Target, restriction endonuclease subunit S from a bacterium (possibly one domain of it): MAISHYQNLSQGWAECTLECVGSWSSGATPNRSNKAYYEKGTINWLKTGDLNDGYIDYIPEKITDLALKECSVRLNPKGSVLIAMYGATIGKIGILNIPAATNQACCTCITYSGIYNKFLLYLLMSKKKIFQIKAEGGAQPNISKEKITNFPILLPPSQEQIRIVQVIENLFQQLDNITAEL
Starting binder, a 91-residue minibinder: MEDDEDRYRKISREIKEFFEEIFETHGDGNEDFVELLEKMFKLLIEVIFEKLRDDDFNKEDVKEIKSIILEKIFKFFEFQRRDEDKKRRRR

The two are predicted to dock like this:
Amino acid sequence: MAISHYQNLSQGWAECTLECVGSWSSGATPNRSNKAYYEKGTINWLKTGDLNDGYIDYIPEKITDLALKECSVRLNPKGSVLIAMYGATIGKIGILNIPAATNQACCTCITYSGIYNKFLLYLLMSKKKIFQIKAEGGAQPNISKEKITNFPILLPPSQEQIRIVQVIENLFQQLDNITAEL
Amino acid sequence: MEDDEDRYRKISREIKEFFEEIFETHGDGNEDFVELLEKMFKLLIEVIFEKLRDDDFNKEDVKEIKSIILEKIFKFFEFQRRDEDKKRRRR
Repeated sequence: MAISHYQNLSQGWAECTLECVGSWSSGATPNRSNKAYYEKGTINWLKTGDLNDGYIDYIPEKITDLALKECSVRLNPKGSVLIAMYGATIGKIGILNIPAATNQACCTCITYSGIYNKFLLYLLMSKKKIFQIKAEGGAQPNISKEKITNFPILLPPSQEQIRIVQVIENLFQQLDNITAEL
Repeated sequence: MEDDEDRYRKISREIKEFFEEIFETHGDGNEDFVELLEKMFKLLIEVIFEKLRDDDFNKEDVKEIKSIILEKIFKFFEFQRRDEDKKRRRR
């Protein structure tokens, strides 16, 4: 009995960096003077202004299959987790409810097996102020993909990730219920 | 409202019932998980109580409160792990 509760608490928790949670990629902006990359496009192309610190269900700008074929853009699946790296949107976060490519100011994580994407979303939200502070300095504030992927984290096992997210969402629902009554 | 303490008691009861549901659904009898939930409960009440004292609680405050809750939850997990490491180091 004593062995099992110590093992449950500390077992499988890992000190690592954000690099370990998934495949991180910056996006790109297809050449704007080549209209074949944009006209009649059907592929969502997210810019950091589309980030809302939540789920993303609609992206107004599109690019074409030709842009995917010829340019350094990656189509990210539903469930990918996004963070803004540059400008006024630094530290804004989102999770795709639709597949999308992004511009170069957005960093996207396609999570590995065993990583609950909602856990990563809430983890990044908990670190937003730290990311904004790390972006300060110089003439143009930024946080690089390397600063993001090298950020130290404590990663619980996948079942604990699910439990943590459930606790967070239940608390947020109760807060929403309480404030609606007030 | 006639009494801020009546609103506070209602909010506290709803939060407590919420935690009890979490224990029944996800609890495995792990005492450290229970300590986490108790600390989250205290932090949530503290944050809400401060907002009630300052003025009417509004929806603009909800985003800030959720951000505070997230910071405290993830800091609590880090603190709990480090405390366990200290205990295992001693003989």

This subunit belongs to the part of type I restriction enzymes that recognizes DNA sequence. Every structure and every binding effect described here was computed, and none has been measured.

The site on the target has two characters. Its helices offer a largely nonpolar surface, with V167, I168, L171, F172, L175 and I178 on one stretch and F119, Y122, L123 and M125 on another. Around these sit charged residues: K127, K129, E160, R163, D176 and E181. Near the start of the chain, I3, Y6, L9, S10 and W13 add a mixed, loop-rich patch, with E15 close by. The starting binder meets this site mainly with helices 2 and 3. L37 and I48 lie against V167 and L175, L70 and F74 cover the Y122 region, and K63, K66, E71, E78 and R81 form salt bridges.

With F19H and L70M, both on the starting design, the binder is expected to bind less tightly. In helix 1, residue 19 has no steady target contact as either phenylalanine or histidine. In helix 3, M70 touches the same five target residues as L70 did: Y122, M125, S126, I168 and F172. The contacts therefore don't explain the loss, and the working design stays unchanged.

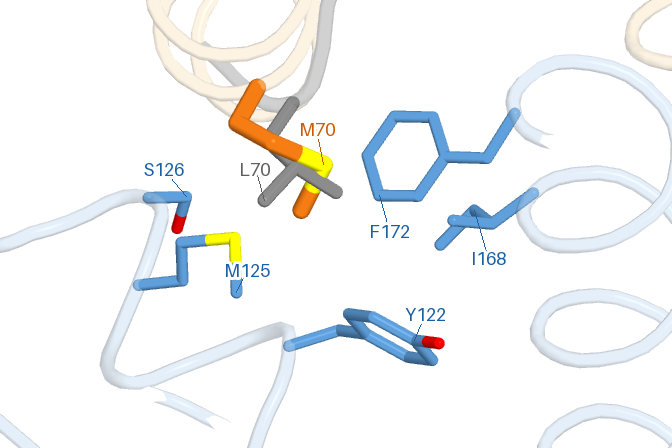
Close-up of L70M with target residues Y122, M125, S126, I168 and F172; the old side chain is gray, the new one orange and the target blue. These views use one predicted model apiece and draw its polar contacts as dashes; the text goes by what most predictions agree on, which may be fewer bonds.

The F18Y + I65N variant looks, by prediction, like a worse binder than the working design. Y18, in helix 1, gains a hydrogen bond to N170 and packs against N170 and Q174, where F18 had no steady contact. In helix 3, N65 gives up a faint touch on L175. A polar asparagine probably suits that leucine poorly, but the whole pose also shifts, so the cause stays open. Neither mutation is kept.

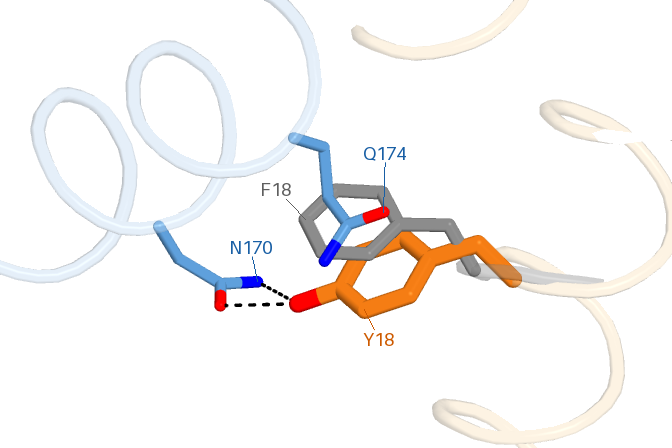
Close-up of F18Y with target residues N170 and Q174, the old binder laid onto the new pose.

Candidate F41L + L52I, scored against the target, shows a predicted gain in affinity. Both mutations are in helix 2. F41 had no steady contact, while L41 packs on V167 and L171. L52 only grazed L182, while I52 packs on I178. Aliphatic side chains meeting aliphatic target residues is a plausible reason, though the pair can't be split. Both mutations enter the working design.

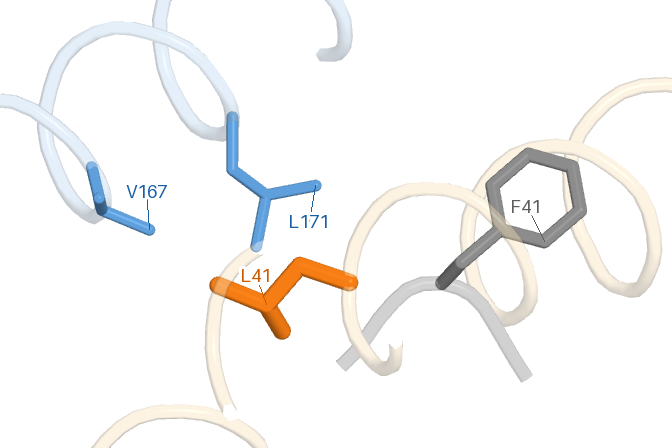
Close-up of F41L with target residues V167 and L171.

Next come F77A and Q80V, both in helix 3, and together they seem to help binding by a large predicted margin. A77 keeps its contact with W13 but drops the one F77 made with I164. V80 still packs on L9, as Q80 did, and a nonpolar side chain is probably the better match there. Elsewhere, Y8 now packs on K129, F23 on I3, and the backbone of D28 hydrogen-bonds to Y6, while L41 lets go of V167 and I52 of I178. Which mutation matters more is unknown. Both are carried forward.

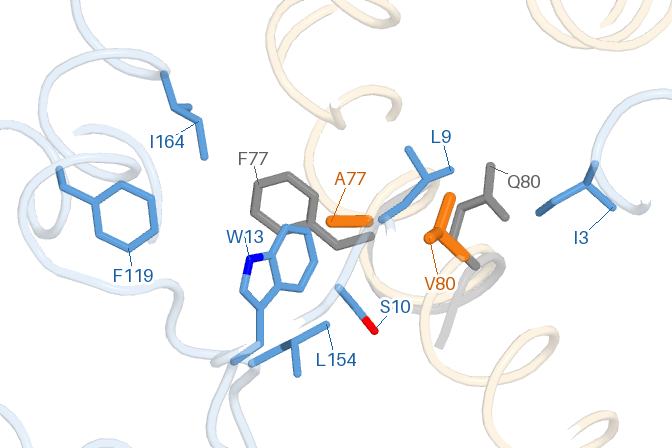
Close-up of F77A and Q80V with target residues I3, L9, S10, W13, F119, L154 and I164.

With Y8H + V80L, the binder is expected to bind less tightly than the working design. H8 loses the packing of Y8 on K129, and histidine is a smaller ring than tyrosine's phenol, which may be part of the reason. L80 still packs on L9, so that contact doesn't account for the drop. V34 also loses E160, and F49 loses L182. The working design keeps Y8 and V80.

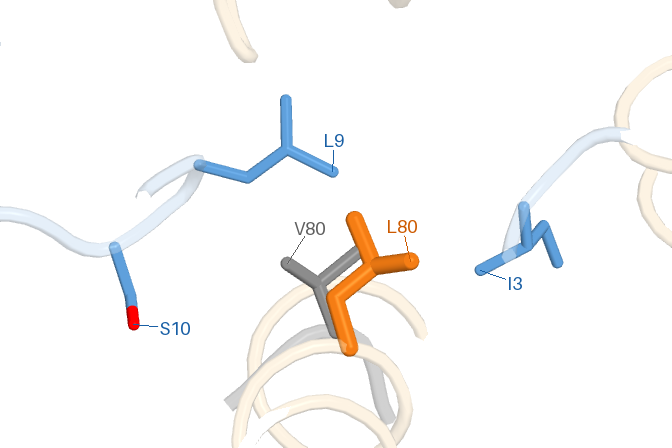
Close-up of V80L with target residues I3, L9 and S10.

The L37E + I69V variant looks like a much worse binder than the working design, according to the prediction. L37, in helix 2, packs on V167; E37 instead hydrogen-bonds to N170. In helix 3, V69 packs on F172 rather than L171. A charged side chain in place of a nonpolar one is likely costly on this greasy surface. The pose shifts too, and F23 loses I3. Both mutations are dropped.

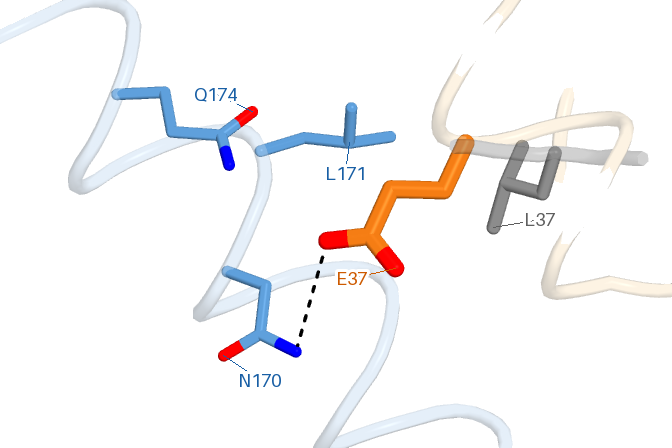
Close-up of L37E with target residues N170, L171 and Q174, the old binder laid onto the new pose.

Candidate F33L + I73Y, scored against the target, shows a predicted loss in affinity. F33, at the start of helix 2, packs on L9, W13 and I164; L33 keeps L9 and W13 but not I164. Residue 73, in helix 3, makes only a faint contact either way, with I168 as isoleucine and I164 as tyrosine. The smaller, non-aromatic leucine may fill the pocket less well. F33 and I73 stay.

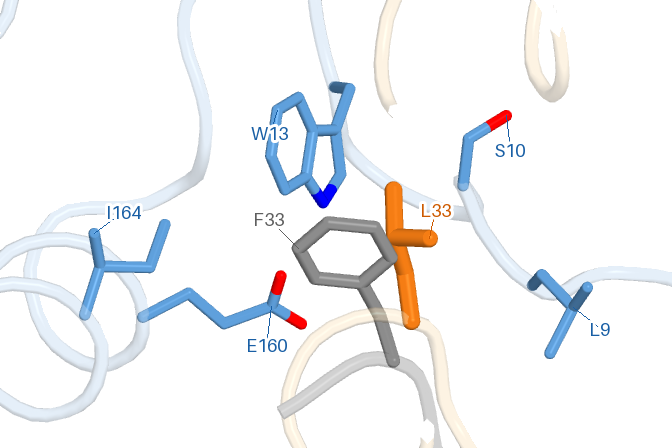
Close-up of F33L with target residues L9, S10, W13, E160 and I164.

F23I and R81A are tried together, and the pair seems to hurt binding, as modelled. F23, in helix 1, packs on I3, whereas I23 has no steady contact. R81, in helix 3, has a salt bridge with E15, hydrogen bonds to S10 and to the backbone of S10 and W13, and packing on S10 and L154. A81 keeps only L154, probably because alanine is too small to replace the rest. R82 picks up a salt bridge with E15, but the working design is unchanged.

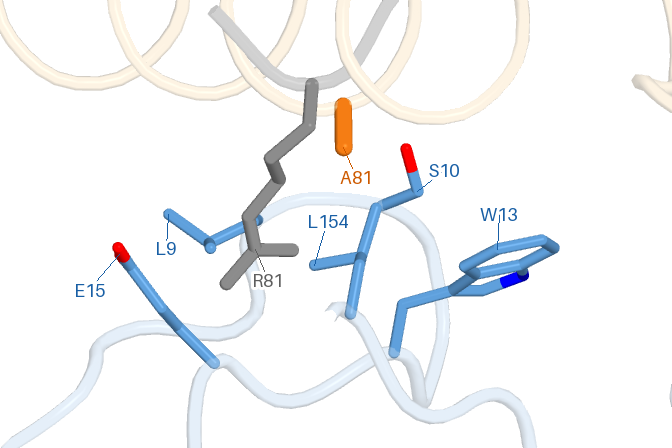
Close-up of R81A with target residues L9, S10, W13, E15 and L154.

With K59F + E84H, both in helix 3, the binder is expected to bind less tightly. K59 packs on T179 and L182 and hydrogen-bonds to the backbone of L182; F59 keeps only the packing on L182, since its side chain can't hydrogen-bond. E84 packs on Q7, N8 and L9 and hydrogen-bonds to S10 and to the backbone of N8, L9 and S10. H84 packs on I3 instead. Losing these polar contacts is a reasonable explanation, and both original residues remain.

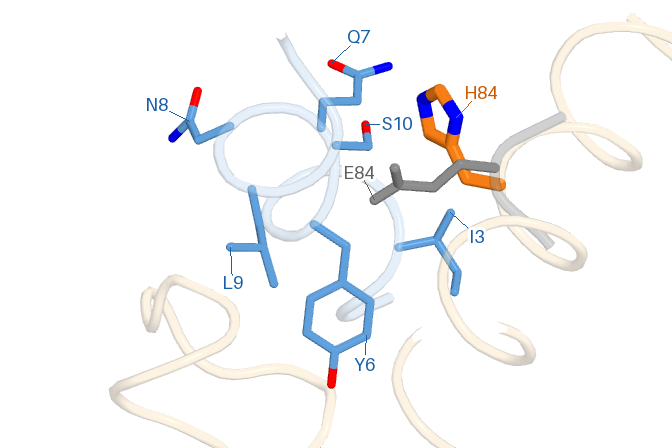
Close-up of E84H with target residues I3, Y6, Q7, N8, L9 and S10.

The F33I + L36M variant looks like a worse binder than the working design, again by prediction. Both residues are in helix 2. I33 keeps W13 but loses L9 and I164, and M36 loses the packing of L36 on Y6. As with leucine at position 33, the side chain is smaller than phenylalanine and not aromatic, which may matter. The change at L36 could contribute equally. Neither mutation is adopted.

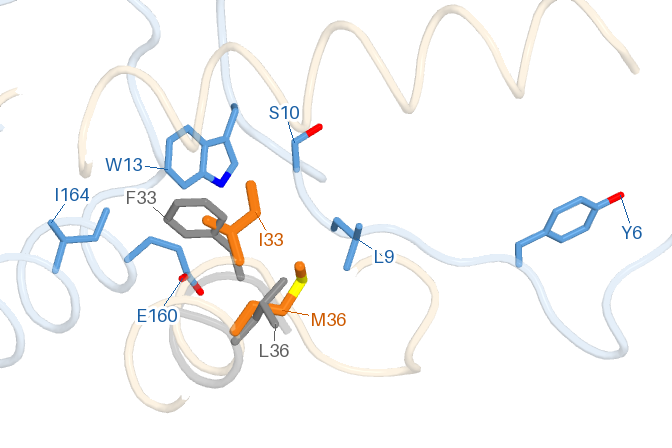
Close-up of F33I and L36M with target residues Y6, L9, S10, W13, E160 and I164.

Candidate V34E + F49I, scored against the target, shows a large predicted loss in affinity. Both residues are in helix 2. V34 packs on E160 and R163; E34 still does, but now places a negative charge close to E160, and that repulsion is a likely penalty. I49 keeps I178 and loses L182. The pair alone can't apportion the damage, and V34 and F49 stay in place.

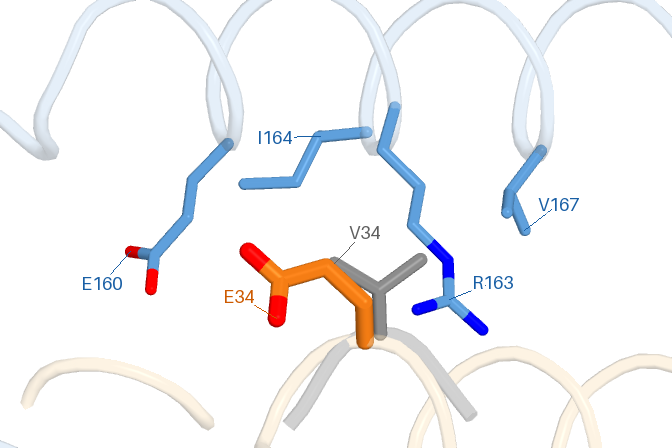
Close-up of V34E with target residues E160, R163, I164 and V167.

D28L and R81L come next, and as a pair they seem not to matter for predicted binding. The backbone of D28, in a loop, hydrogen-bonds to Y6; L28 loses that and merely grazes Q11. L81 gives up the salt bridge with E15 and the hydrogen bonds of R81, yet it packs on S10, Q11 and W13. That new packing may offset the lost polar contacts. With no gain to bank, the working design is retained.

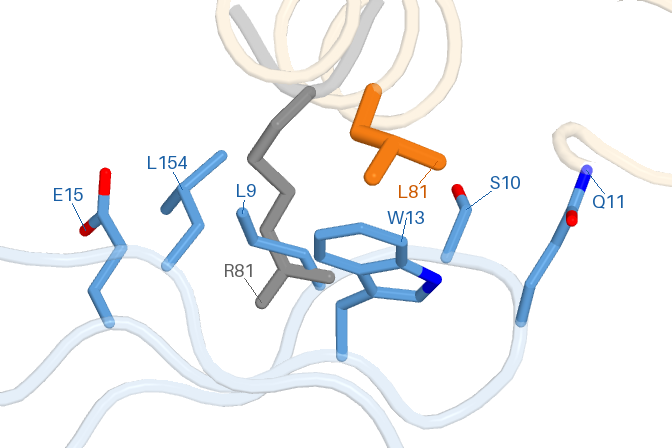
Close-up of R81L with target residues L9, S10, Q11, W13, E15 and L154.

With I65L + R81A, both in helix 3, the binder is expected to bind less tightly. L65 packs on L175 just as I65 does. A81 again keeps only L154, and the small alanine lacks the reach that leucine has at this position, so it is the likelier weak point. New salt bridges, E64 with K129 and R82 with E15, evidently don't compensate. I65 and R81 are kept.

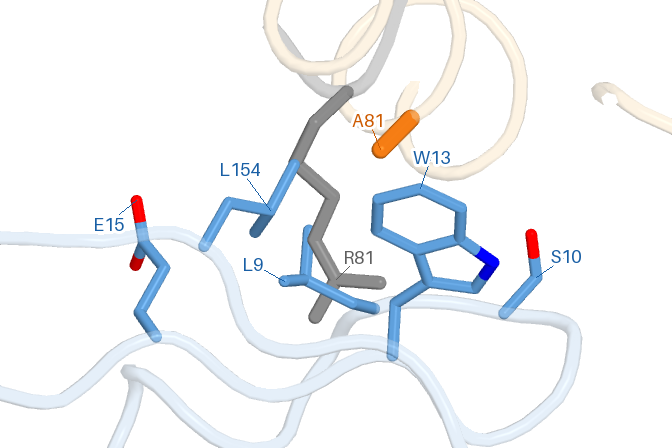
Close-up of R81A with target residues L9, S10, W13, E15 and L154.

The G29Y + F49L variant looks like a worse binder than the working design in the prediction. G29, in the loop before helix 2, hydrogen-bonds to Y6 through its backbone; Y29 has no steady contact. L49 packs on I178 but no longer on L182. Replacing glycine with a bulky side chain may disturb the loop, though the pairing leaves this unproven. The working design stands.

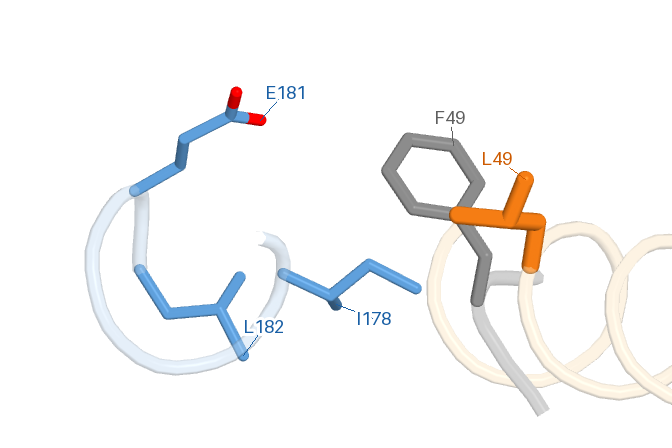
Close-up of F49L with target residues I178, E181 and L182.

Candidate D32A + F33D, scored against the target, shows a large predicted loss in affinity. D32, in the loop, forms a salt bridge with R163 that A32 can't make. D33 abandons L9, W13 and I164 and only grazes R163. Losing one charge pair and putting another charge where a nonpolar ring sat are both plausible causes. The pose also shifts, bringing E14 near the like-charged E181. Both mutations are rejected.

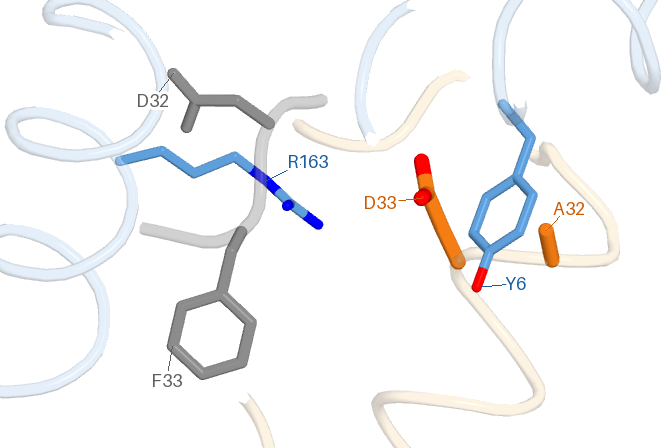
Close-up of F33D and D32A with target residues Y6 and R163, the old binder laid onto the new pose.

E38R and L70S are then combined, and they seem to hurt binding badly, as computed. In helix 2, R38 still packs on V167 but lies close to R163, a like charge. In helix 3, S70 keeps M125 and S126 and loses Y122, I168 and F172. A small polar serine is a poor substitute for leucine here, and the repulsion may add to the cost. The working design keeps E38 and L70.

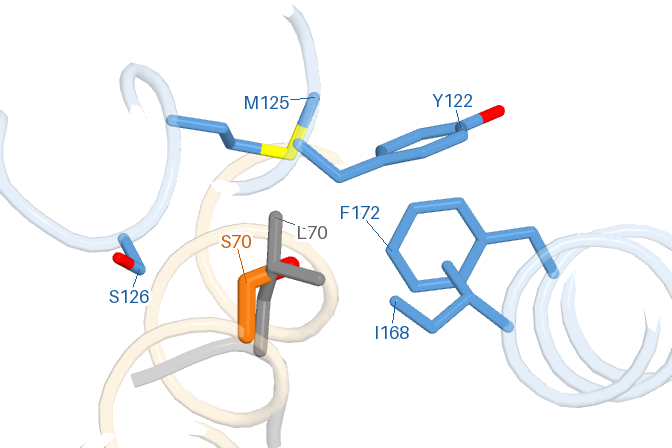
Close-up of L70S with target residues Y122, M125, S126, I168 and F172.

With F33Y + F49I, both in helix 2, the binder is expected to bind just as tightly as the working design. Y33 keeps all three partners of F33, namely L9, W13 and I164, which fits the idea that an aromatic ring suits this spot. I49 holds I178 and loses L182, apparently without much harm. The working design is not replaced.

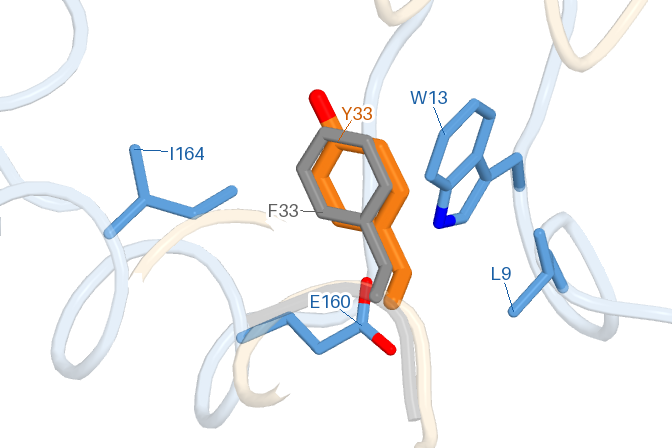
Close-up of F33Y with target residues L9, W13, E160 and I164.

That ends the run. The best design is the starting binder with F41L, L52I, F77A and Q80V, and it is predicted to bind far better than the start.

Final design: MEDDEDRYRKISREIKEFFEEIFETHGDGNEDFVELLEKMLKLLIEVIFEKIRDDDFNKEDVKEIKSIILEKIFKFAEFVRRDEDKKRRRR

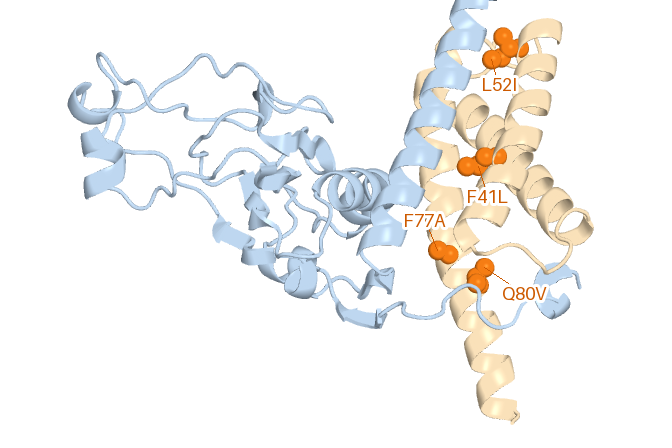
The whole final complex, target pale blue and binder pale orange, with the side chains that differ from the start as orange spheres.

What does this target want from a binder? The predictions favor a nonpolar face on helix 2, where L37, L41, I45, I48, F49 and I52 line up against V167, L171, L175, I178 and L182. Glutamate at 37 belongs to one of the worst pairs. Position 49 looks more forgiving: isoleucine appears in a pair that holds its own, which makes V34E the likelier culprit in the pair where the two met.

On helix 3, L70 and F74 cover Y122 and its neighbors. Position 70 favors leucine: serine loses much of the contact, and methionine also sits in a weaker pair, though its contacts look unchanged. Nearer L9 and W13, alanine at 77 and valine at 80 are favored as a pair. Position 33 favors an aromatic ring, with phenylalanine and tyrosine apparently interchangeable, while leucine, isoleucine and aspartate all fall in weaker pairs.

Charge needs placing with care. D32 facing R163, K66 facing D176 and E78 facing K127 are matched in the final model, and K59 and E84 supply hydrogen bonds to the target's backbone. Position 81 seems to need size more than charge, since leucine is tolerated in its pair and alanine is not in either of its own. The things to avoid are a negative charge beside E160, a positive one beside R163, and polar or charged side chains against the nonpolar helices. Because every candidate carried two mutations, these remain leanings rather than proven rules.